# Designing an antibody Fv against beta-L-arabinobiosidase

The starting design is an antibody Fv that sits across strands and neighbouring loops of beta-L-arabinobiosidase (hypBA2) from Bifidobacterium longum subsp. longum. All structures and binding effects described here are computed predictions, not measurements.

Target sequence: TNVDSASKSTTNVAKDADVTGTTYAEKDTNYPAKNAVDGKTVMESFWGTKGSENKTDTLNIKFKDGKQKIDDIRLYFYQSSSSQTISGYAEPANYKLEYQKDDGTWAPIADQVRTPNYAGANYNRIQFTPVETTTIRVTFTPQAGMAVGVKEIEAYNT

Starting design: VH: QVQLVQSGAEVKKPGASVKVSCKAFGYTFTGHDLHWVRQAPGQGLEWVGWINPNSGDTNYAQKFQGRVTMTRDTSISTAYMELSRLRSDDTAVYYCARVRWGYDAFDIWGQGTMVTVSS VL: DIQMTQSPSSVSASVGDRVTIACRASQSISSYLNWYQQRPGKAPQLLIYAASSLQSGVPSRFSGSGSGTDFTLTINSLQPEDFATYYCQQSYYTPWTFGGGTKLEIK

A model of the two together, with the target as the first chain:
């Protein structure tokens, strides 16, 4: 068993994850879900929910290397500004983090410490009691009249 | 110690308004959503709505939309719920409760404020 | 809105008994199901969060199980202080909703 490369590293285990099961953006070719796991936090590379008719949308992240121990998730949101041409995006009003248990059911990631406490306009760090899982998902509730753009989601074992 | 302390009991006539306060101690007030839940005598629990004490944003149950206003004063770590055009079926104990994000549960409750509406 | 159906509405039991309370959601709420205990004249207190996780300070005789739509609270070896009303509550969809309650009475 090789635990050292996965157990305490700076490796983002969410990079290039399988995003199948994401509830929106598979039909929107401009801002597909894969942009949230491509390792880029630049403005043009985000998963966007603009045009979604869903009250919430869920980003599904199945780690490419199978089961991972994680205790640290980082979320990077896109927000529209007066200096940018892409409009209608702001950080979500709320987000829910879940992991998939071995029996295939989903559980909330418990004991979260969020920095910042409410969704920040750009960078968000979520630390928690470690979980072992193949898959995480994040469900976003948008602000009224806005869409959610996720530039990147990262997962670490720190 | 972490606690929520509510204002005292109120007796009101139909058509009046009531404003209940909820003061937070022992935690960062602006770091958690605050919810209001009521319980009519001998009845179950009914969700009224919530406030984000950082932004002031609110969300109300449809039943109360147009009659309830939730506000806060961050300088004194206090949230308020005002219910207008009271009727006898608004008689209830009103609780404020803190939500811990992640598992989204009411981990701290105020002691409750009895509001009695009678003619 | 998510309807939470709680059963039974009341149960009569003796100290030492095992009691099971059921809660059903009208659609999947994942594991965002919480259980509260309310003693007469007191505010509710959190017992179980995330369907099965025990709140700090709650005795191990309390346990929760389930996911999706069907959930169970179990009290093993009932104690005198457990005679109270129990509520389930979902926190997955706004508005957050409660079950109708289960009053646990001494036989």
């Amino acid at each position: 068993t090789n635990v050292d490369s996965a157990s305490k590293s700076t490796t983002n285990v969410a990079k290039d994850a399988d995003v199948t099961g994401t509830t929106y953006a598979e039909k929107d070719t401009n801002y597909p879900a894969k942009n949230a796991v491509d390792g880029k936090t630049v403005m043009e590379s985000f998963w966007g929910t603009k045009g979604s008719e869903n009250k919430t949308d869920t980003l599904n992240i199945k780690f490419k290397d199978g089961k991972q121990k994680i205790d640290d998730i980082r979320l990077y949101f896109y927000q529209s500004s007066s200096s940018q041409t892409i409009s209608g995006y702001a950080e979500p009003a709320n987000y829910k983090l879940e992991y998939q248990k071995d029996d295939g059911t989903w559980a909330p990631i418990a004991d979260q410490v969020r920095t910042p406490n409410y969704a920040g306009a750009n960078y968000n760090r979520i630390q928690f009691t470690p979980v072992e899982t193949t898959t995480i998902r994040v469900t976003f509730t948008p602000q009224a009249g806005m869409a959610v753009g996720v530039k990147e989601i990262e997962a670490y074992n720190t | 110690q972490v606690q929520l302390v509510q204002s005292g009991a109120e007796v009101k006539k139909p058509g009046a308004s009531v404003k209940v306060s909820c003061k937070a101690f022992g935690y960062t007030f602006t770091g958690h959503d605050l919810h209001w839940v009521r319980q009519a005598p001998g009845q179950g629990l009914e969700w009224v709505g919530w406030i984000n004490p950082n932004s002031g944003d609110t969300n109300y149950a449809q039943k109360f939309q147009g009659r309830v206003t939730m506000t806060r004063d961050t300088s004194i770590s206090t949230a308020y719920m005002e219910l207008s055009r009271l009727r006898s079926d608004d008689t209830a104990v009103y609780y404020c409760a803190r939500v811990r994000w992640g598992y989204d549960a009411f981990d701290i409750w105020g002691q409750g404020t009895m509001v009695t509406v009678s003619s | 809105d998510i309807q939470m159906t709680q059963s039974p509405s009341s149960v009569s039991a003796s100290v030492g008994d095992r009691v099971t309370i059921a809660c059903r959601a009208s659609q999947s709420i994942s594991s965002y199901l919480n259980w509260y205990q309310q003693r007469p004249g007191k505010a509710p207190q959190l017992l179980i969060y995330a369907a099965s996780s025990l709140q700090s300070g709650v005795p191990s005789r309390f346990s929760g199980s389930g996911s999706g739509t069907d959930f169970t609270l179990t009290i093993n070896s009932l104690q005198p202080e457990d005679f109270a009303t129990y509520y389930c509550q979902q926190s997955y969809y706004t508005p957050w909703t409660f079950g109708g309650g289960t009053k646990l009475e001494i036989k």

H: and L: mark the binder's heavy and light chains, and unprefixed residues belong to the target. Numbering is sequential along each chain.

The light chain covers K96, E98, W106 and P108, while H:D104 forms a salt bridge with K96. H:W101 rests against R114 and N117, and H:D33, H:N52 and H:N54 gather around Y118.

## The heavy-chain loops and CDR-L3

What does H:D57N do in CDR-H2, where the aspartate has no stable target contact? Predicted binding is greatly improved, and this design becomes the incumbent, the best so far and the base for further substitutions. The asparagine makes no stable contact either, but H:N52 gains a hydrogen bond to the N117 backbone and H:S55 settles against Y118. Removing the charge may let the loop seat differently.

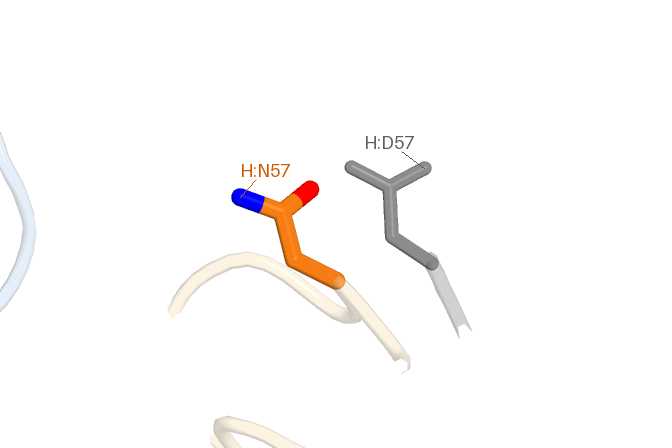
H:D57N has no target residue near enough to draw; close-ups show old side chains in gray, new ones in orange and target residues in blue. The close-ups each come from a single predicted structure, whose polar contacts are dashed; a bond that most other predictions lack is treated as absent in the text.

What if H:D33A in CDR-H1 accompanies H:N57D, when neither old residue now touches the target steadily? The predicted effect is strongly negative. No reliable bound arrangement emerges. The restored charge at H:57 may contribute, but this trial cannot separate the substitutions.

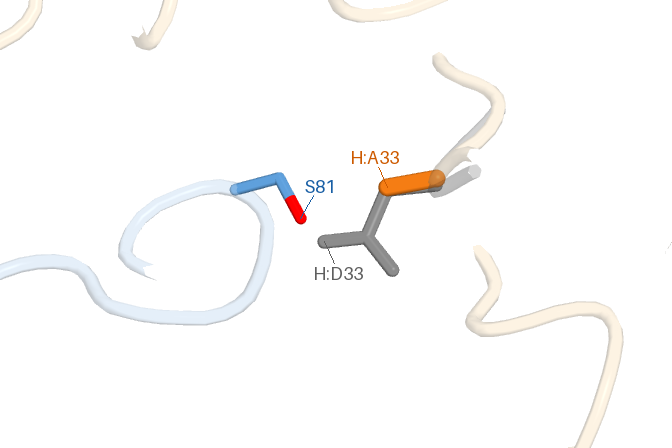
H:D33A is shown with S81, the old binder overlaid on the new pose.

How does L:T94Y fare, replacing a CDR-L3 threonine with no lasting contact? Predicted binding is improved, and the substitution is kept. The tyrosine lies against N94 and T141, probably because its ring spans a gap that threonine cannot.

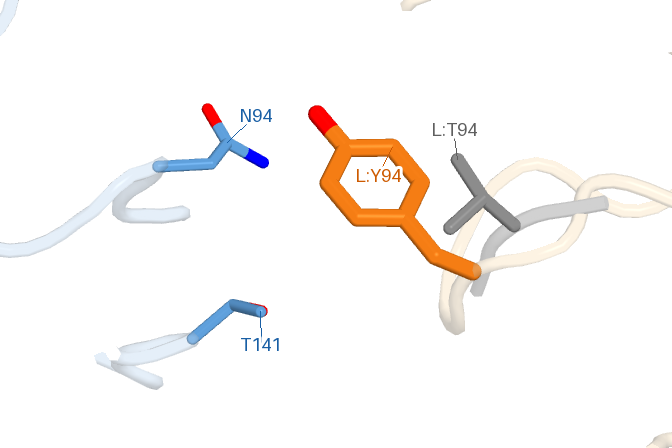
L:T94Y is shown with N94 and T141.

What follows from H:G31S and H:G102A, where the CDR-H1 glycine grazes N117 and the CDR-H3 glycine brushes P108, I109 and Q112? Predicted binding is sharply reduced. The Fv cannot be placed with confidence, perhaps because one or both sites need glycine's small size or backbone freedom.

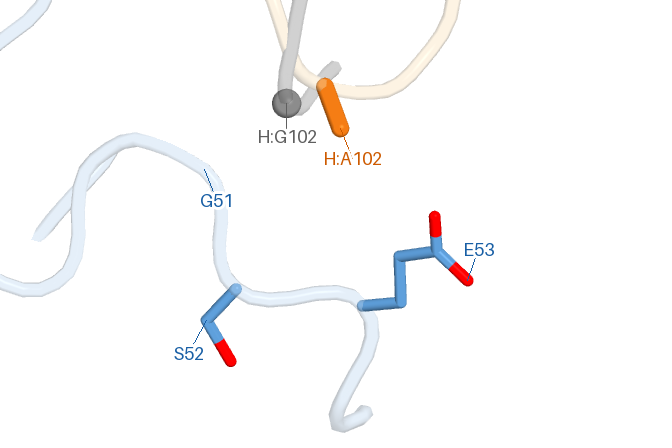
H:G102A is shown with G51, S52 and E53, the old binder overlaid on the new pose.

What happens with L:Y93T, whose original CDR-L3 ring rests on T56? The predicted effect is slightly negative, so the tyrosine stays. Threonine only skims K55. Across the interface, H:T30, H:N52 and H:N54 lose their hydrogen bonds to N117, while H:H32 and H:D33 gain bonds to Y118. The ring may help set the Fv's angle.

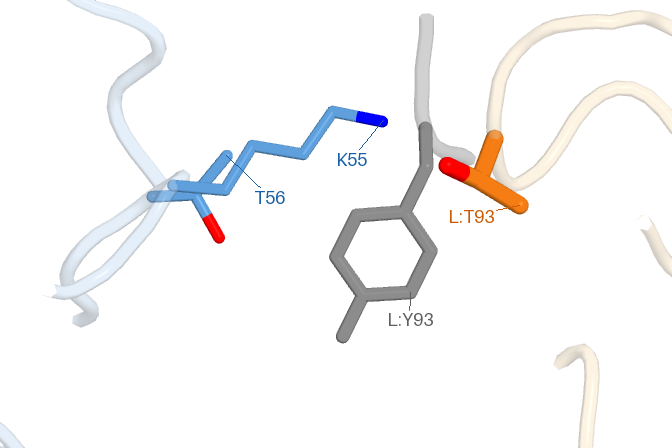
L:Y93T is shown with K55 and T56.

What about L:S30N, L:Y92T and L:Y94S together? In the incumbent, L:S30 of CDR-L1 and L:Y92 of CDR-L3 hydrogen-bond to E98, L:Y92 also leans on K96, and L:Y94 covers N94 and T141. The predicted effect is large and negative. No dependable pose remains, plausibly because two rings and an E98 partner are replaced at once.

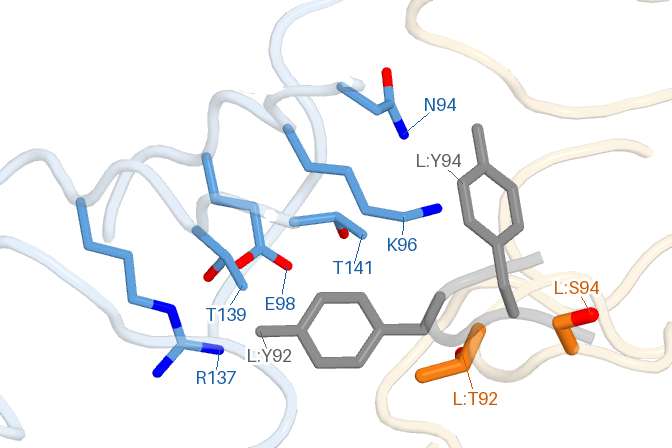
L:Y92T and L:Y94S are shown with N94, K96, E98, R137, T139 and T141.

## Position H:33 and the light-chain loops

How do H:D33W, H:N57D and L:Y94T combine, given that H:D33 lacks a steady contact, H:N57 grazes Y118 and L:Y94 meets N94 and T141? Predicted binding is greatly reduced, and the pose is uncertain. Both earlier gains are undone here, so the tryptophan's own effect is unknown.

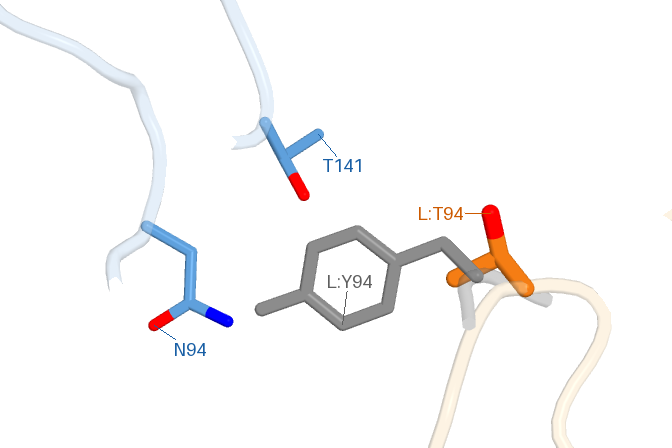
L:Y94T is shown with N94 and T141.

And what if those same residues change by H:D33F, H:N57D and L:Y94T? The predicted effect is again strongly negative, with no trustworthy pose. The same reversions obscure what phenylalanine does, and the incumbent stands.

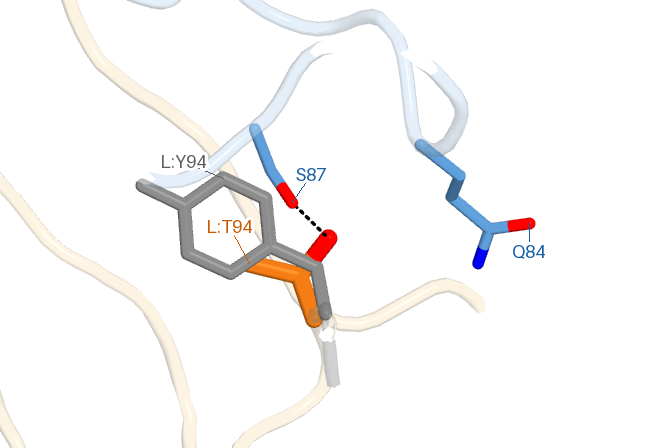
L:Y94T is shown with Q84 and S87, the old binder overlaid on the new pose.

What does L:Q27E do at a CDR-L1 site with no persistent contact? Predicted binding is slightly improved, making this the incumbent. Glutamate has no steady partner here either, so contacts do not explain the gain. Longer-range attraction to a target lysine is one possibility.

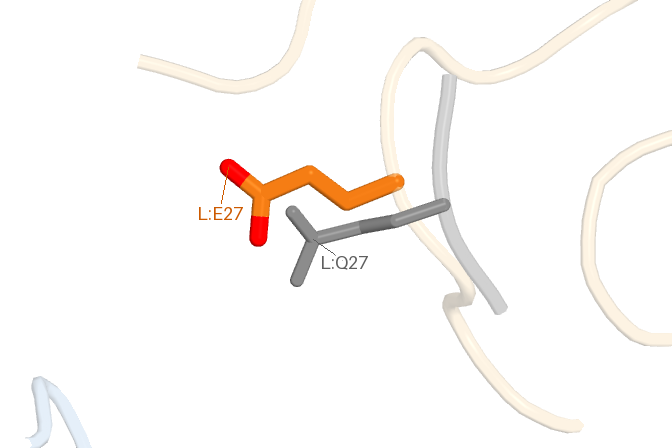
L:Q27E is shown with no target residue close enough to draw.

What comes of H:D33G, H:N57D and the CDR-L2 substitution L:S53R, when the old residues offer only H:N57's light touch on Y118? Predicted binding is reduced by a wide margin. The glycine backbone bonds to Y118, H:D57 has no stable contact, and the arginine brushes A110. H:T30, H:N52 and H:N54 lose their bonds to N117, which fits the idea that asparagine at H:57 supports that network.

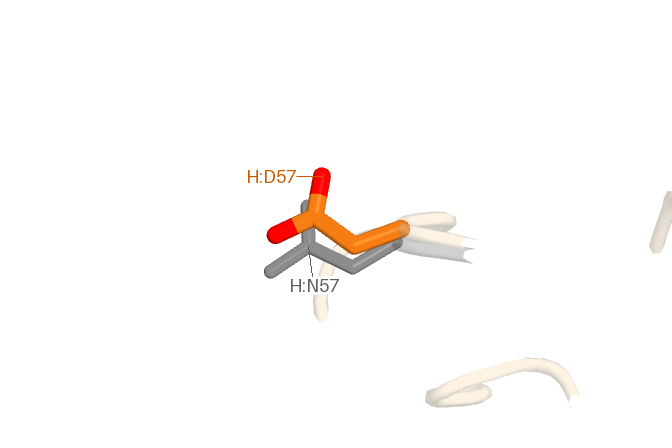
H:N57D is shown with the old binder overlaid on the new pose and no target residue in drawing range.

How do H:D33A, L:S53R and L:Y92W fare, where only L:Y92 has a steady contact, against K96? The predicted effect is probably negative, and none is kept. Alanine has no lasting contact, arginine hydrogen-bonds to Y99, and tryptophan meets K96 and T139. L:Y94 leaves N94 and T141, which may offset those additions.

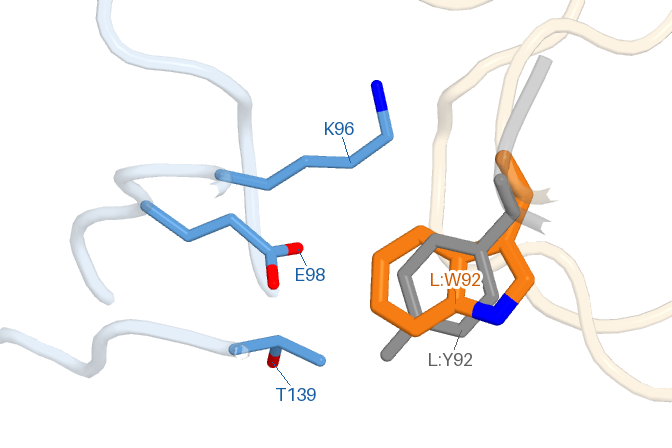
L:Y92W is shown with K96, E98 and T139.

What does L:Y92W do alone, replacing the tyrosine beside K96? Predicted binding is essentially unchanged, so the incumbent remains. The larger ring covers K96, E98 and T139, and L:Y32 gains a bond to the L97 backbone, but L:Y94 loses T141. The gains and the loss may cancel.

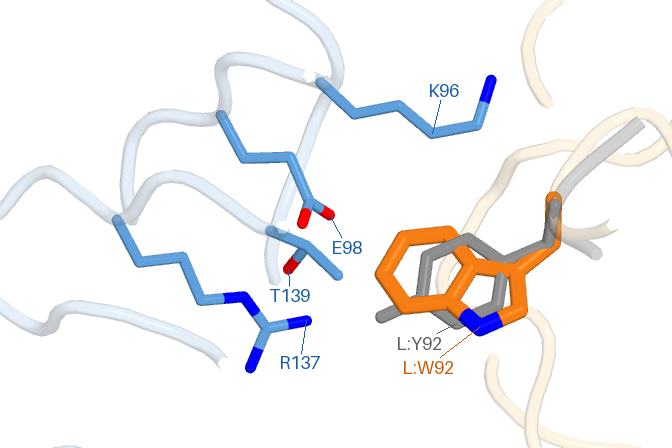
L:Y92W is shown with K96, E98, R137 and T139.

What does H:D33F do alone, with the aspartate still lacking a stable contact? The predicted effect is strongly negative. Phenylalanine just reaches A93, the heavy chain's hydrogen-bond network with N117 breaks, and H:N52 and H:N54 engage Y118 instead. A rigid, bulky ring may push these loops out of register.

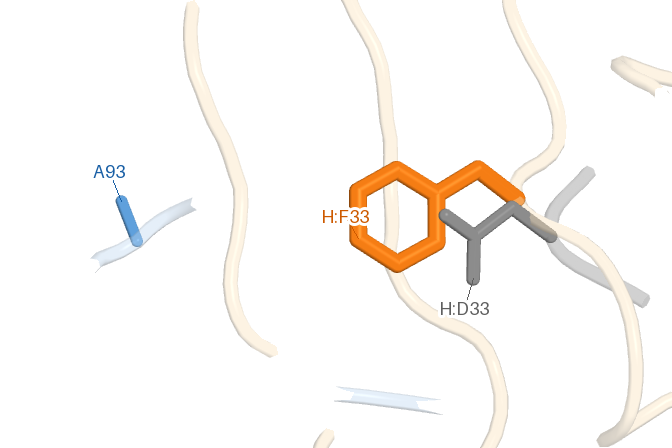
H:D33F is shown with A93.

What if H:D33L joins L:Y92W, replacing that aspartate and the tyrosine against K96? Predicted binding is slightly improved, and both enter the incumbent. Leucine has no steady contact, while tryptophan covers K96, E98 and T139. H:W101 gains a backbone-to-backbone hydrogen bond with Q112 and H:Y103 meets D111, though L:Y94 loses N94 and T141. Since L:Y92W alone is neutral, leucine appears to supply the gain in this pairing, perhaps by adjusting CDR-H3.

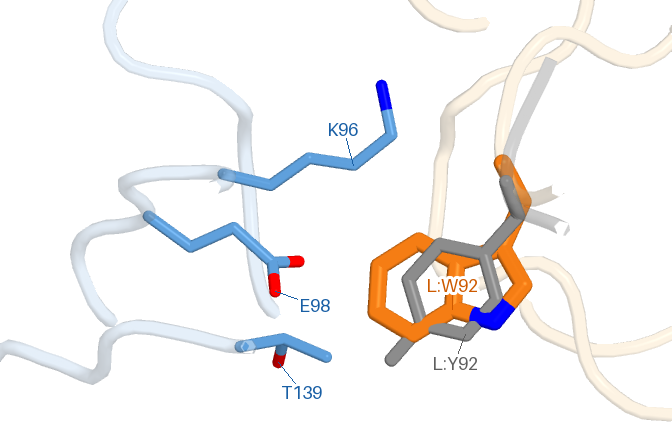
L:Y92W is shown with K96, E98 and T139.

What results from H:L33A, L:S53R and the CDR-L3 substitution L:W96Y, all at sites without lasting contacts? Predicted binding is reduced. Alanine finds no steady partner, arginine lies against A110, and tyrosine hydrogen-bonds to K96. Meanwhile H:Y103 rearranges its contacts, and H:W101 loses its Q112 bond and R114 packing. That disturbance of CDR-H3 may outweigh the additions, though no single substitution can be blamed.

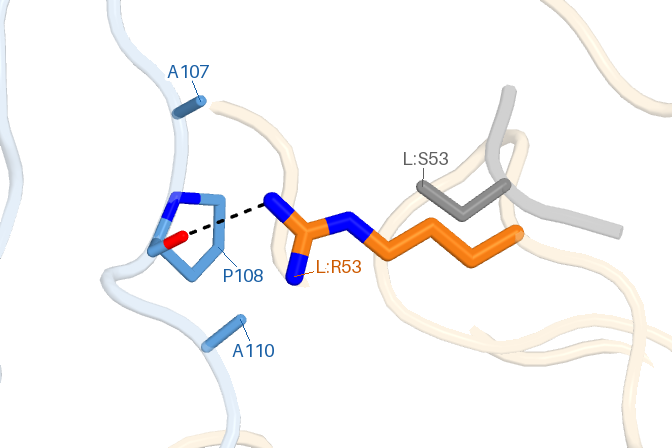
L:S53R is shown with A107, P108 and A110.

## CDR-H1 beside N117

How does H:H32Y fare, replacing a histidine with no stable target contact? The predicted effect is strongly negative. The tyrosine presses against N117 and the H:G31 backbone bonds to that residue, but the bonds to it from H:T30, H:N52 and H:N54 disappear. H:N54 turns to Y118. The new ring seems to displace a more favorable polar arrangement.

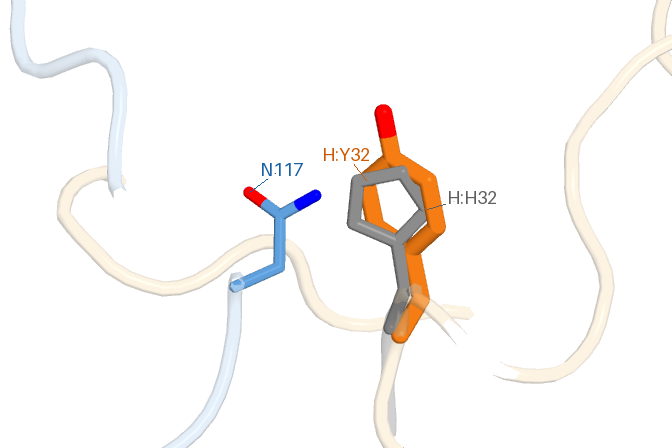
H:H32Y is shown with N117, the old binder overlaid on the new pose.

## The whole interface

The best design comes from the trial pairing H:D33L with L:Y92W, and also carries H:D57N, L:Q27E and L:T94Y. Its predicted binding is greatly improved over the start, and its interface is modelled with confidence.

Final design: VH: QVQLVQSGAEVKKPGASVKVSCKAFGYTFTGHLLHWVRQAPGQGLEWVGWINPNSGNTNYAQKFQGRVTMTRDTSISTAYMELSRLRSDDTAVYYCARVRWGYDAFDIWGQGTMVTVSS VL: DIQMTQSPSSVSASVGDRVTIACRASESISSYLNWYQQRPGKAPQLLIYAASSLQSGVPSRFSGSGSGTDFTLTINSLQPEDFATYYCQQSWYYPWTFGGGTKLEIK

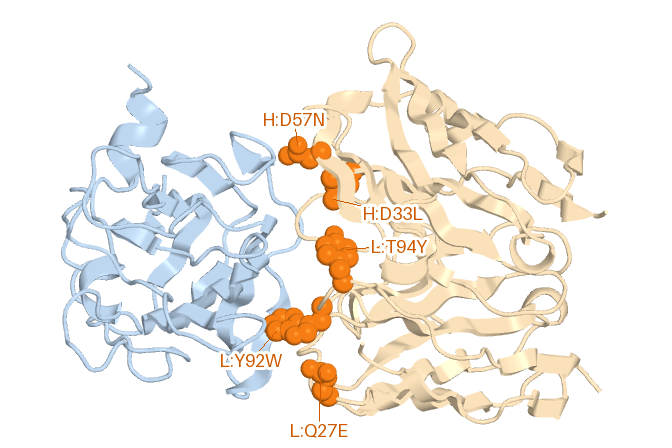
The final complex shows the target in pale blue, the binder in pale orange and side chains that differ from the start as orange spheres.

Along the target's strands, the predictions favor a binder that surrounds K96 and E98 with an acid at H:104, aromatic rings at L:32 and L:92, and a small hydrogen-bonding residue at L:30. Tyrosine is preferred to threonine at L:93 and L:94, although the L:Y94 contacts do not persist in the final model. Glutamate at L:27 is mildly favored and forms a salt bridge with K55 in that model.

On the heavy-chain side, the predictions favor asparagine over aspartate at H:57, leucine at H:33 alongside L:W92, and H:W101 lying against Q112, R114 and N117. They favor preserving the hydrogen bonds to N117 from the H:T30 backbone, H:N52 and H:N54, since predicted binding is reduced whenever these are lost. They argue against phenylalanine at H:33, tyrosine at H:32, enlarging H:G31 and H:G102 together, and adding contacts at the expense of the N117 network.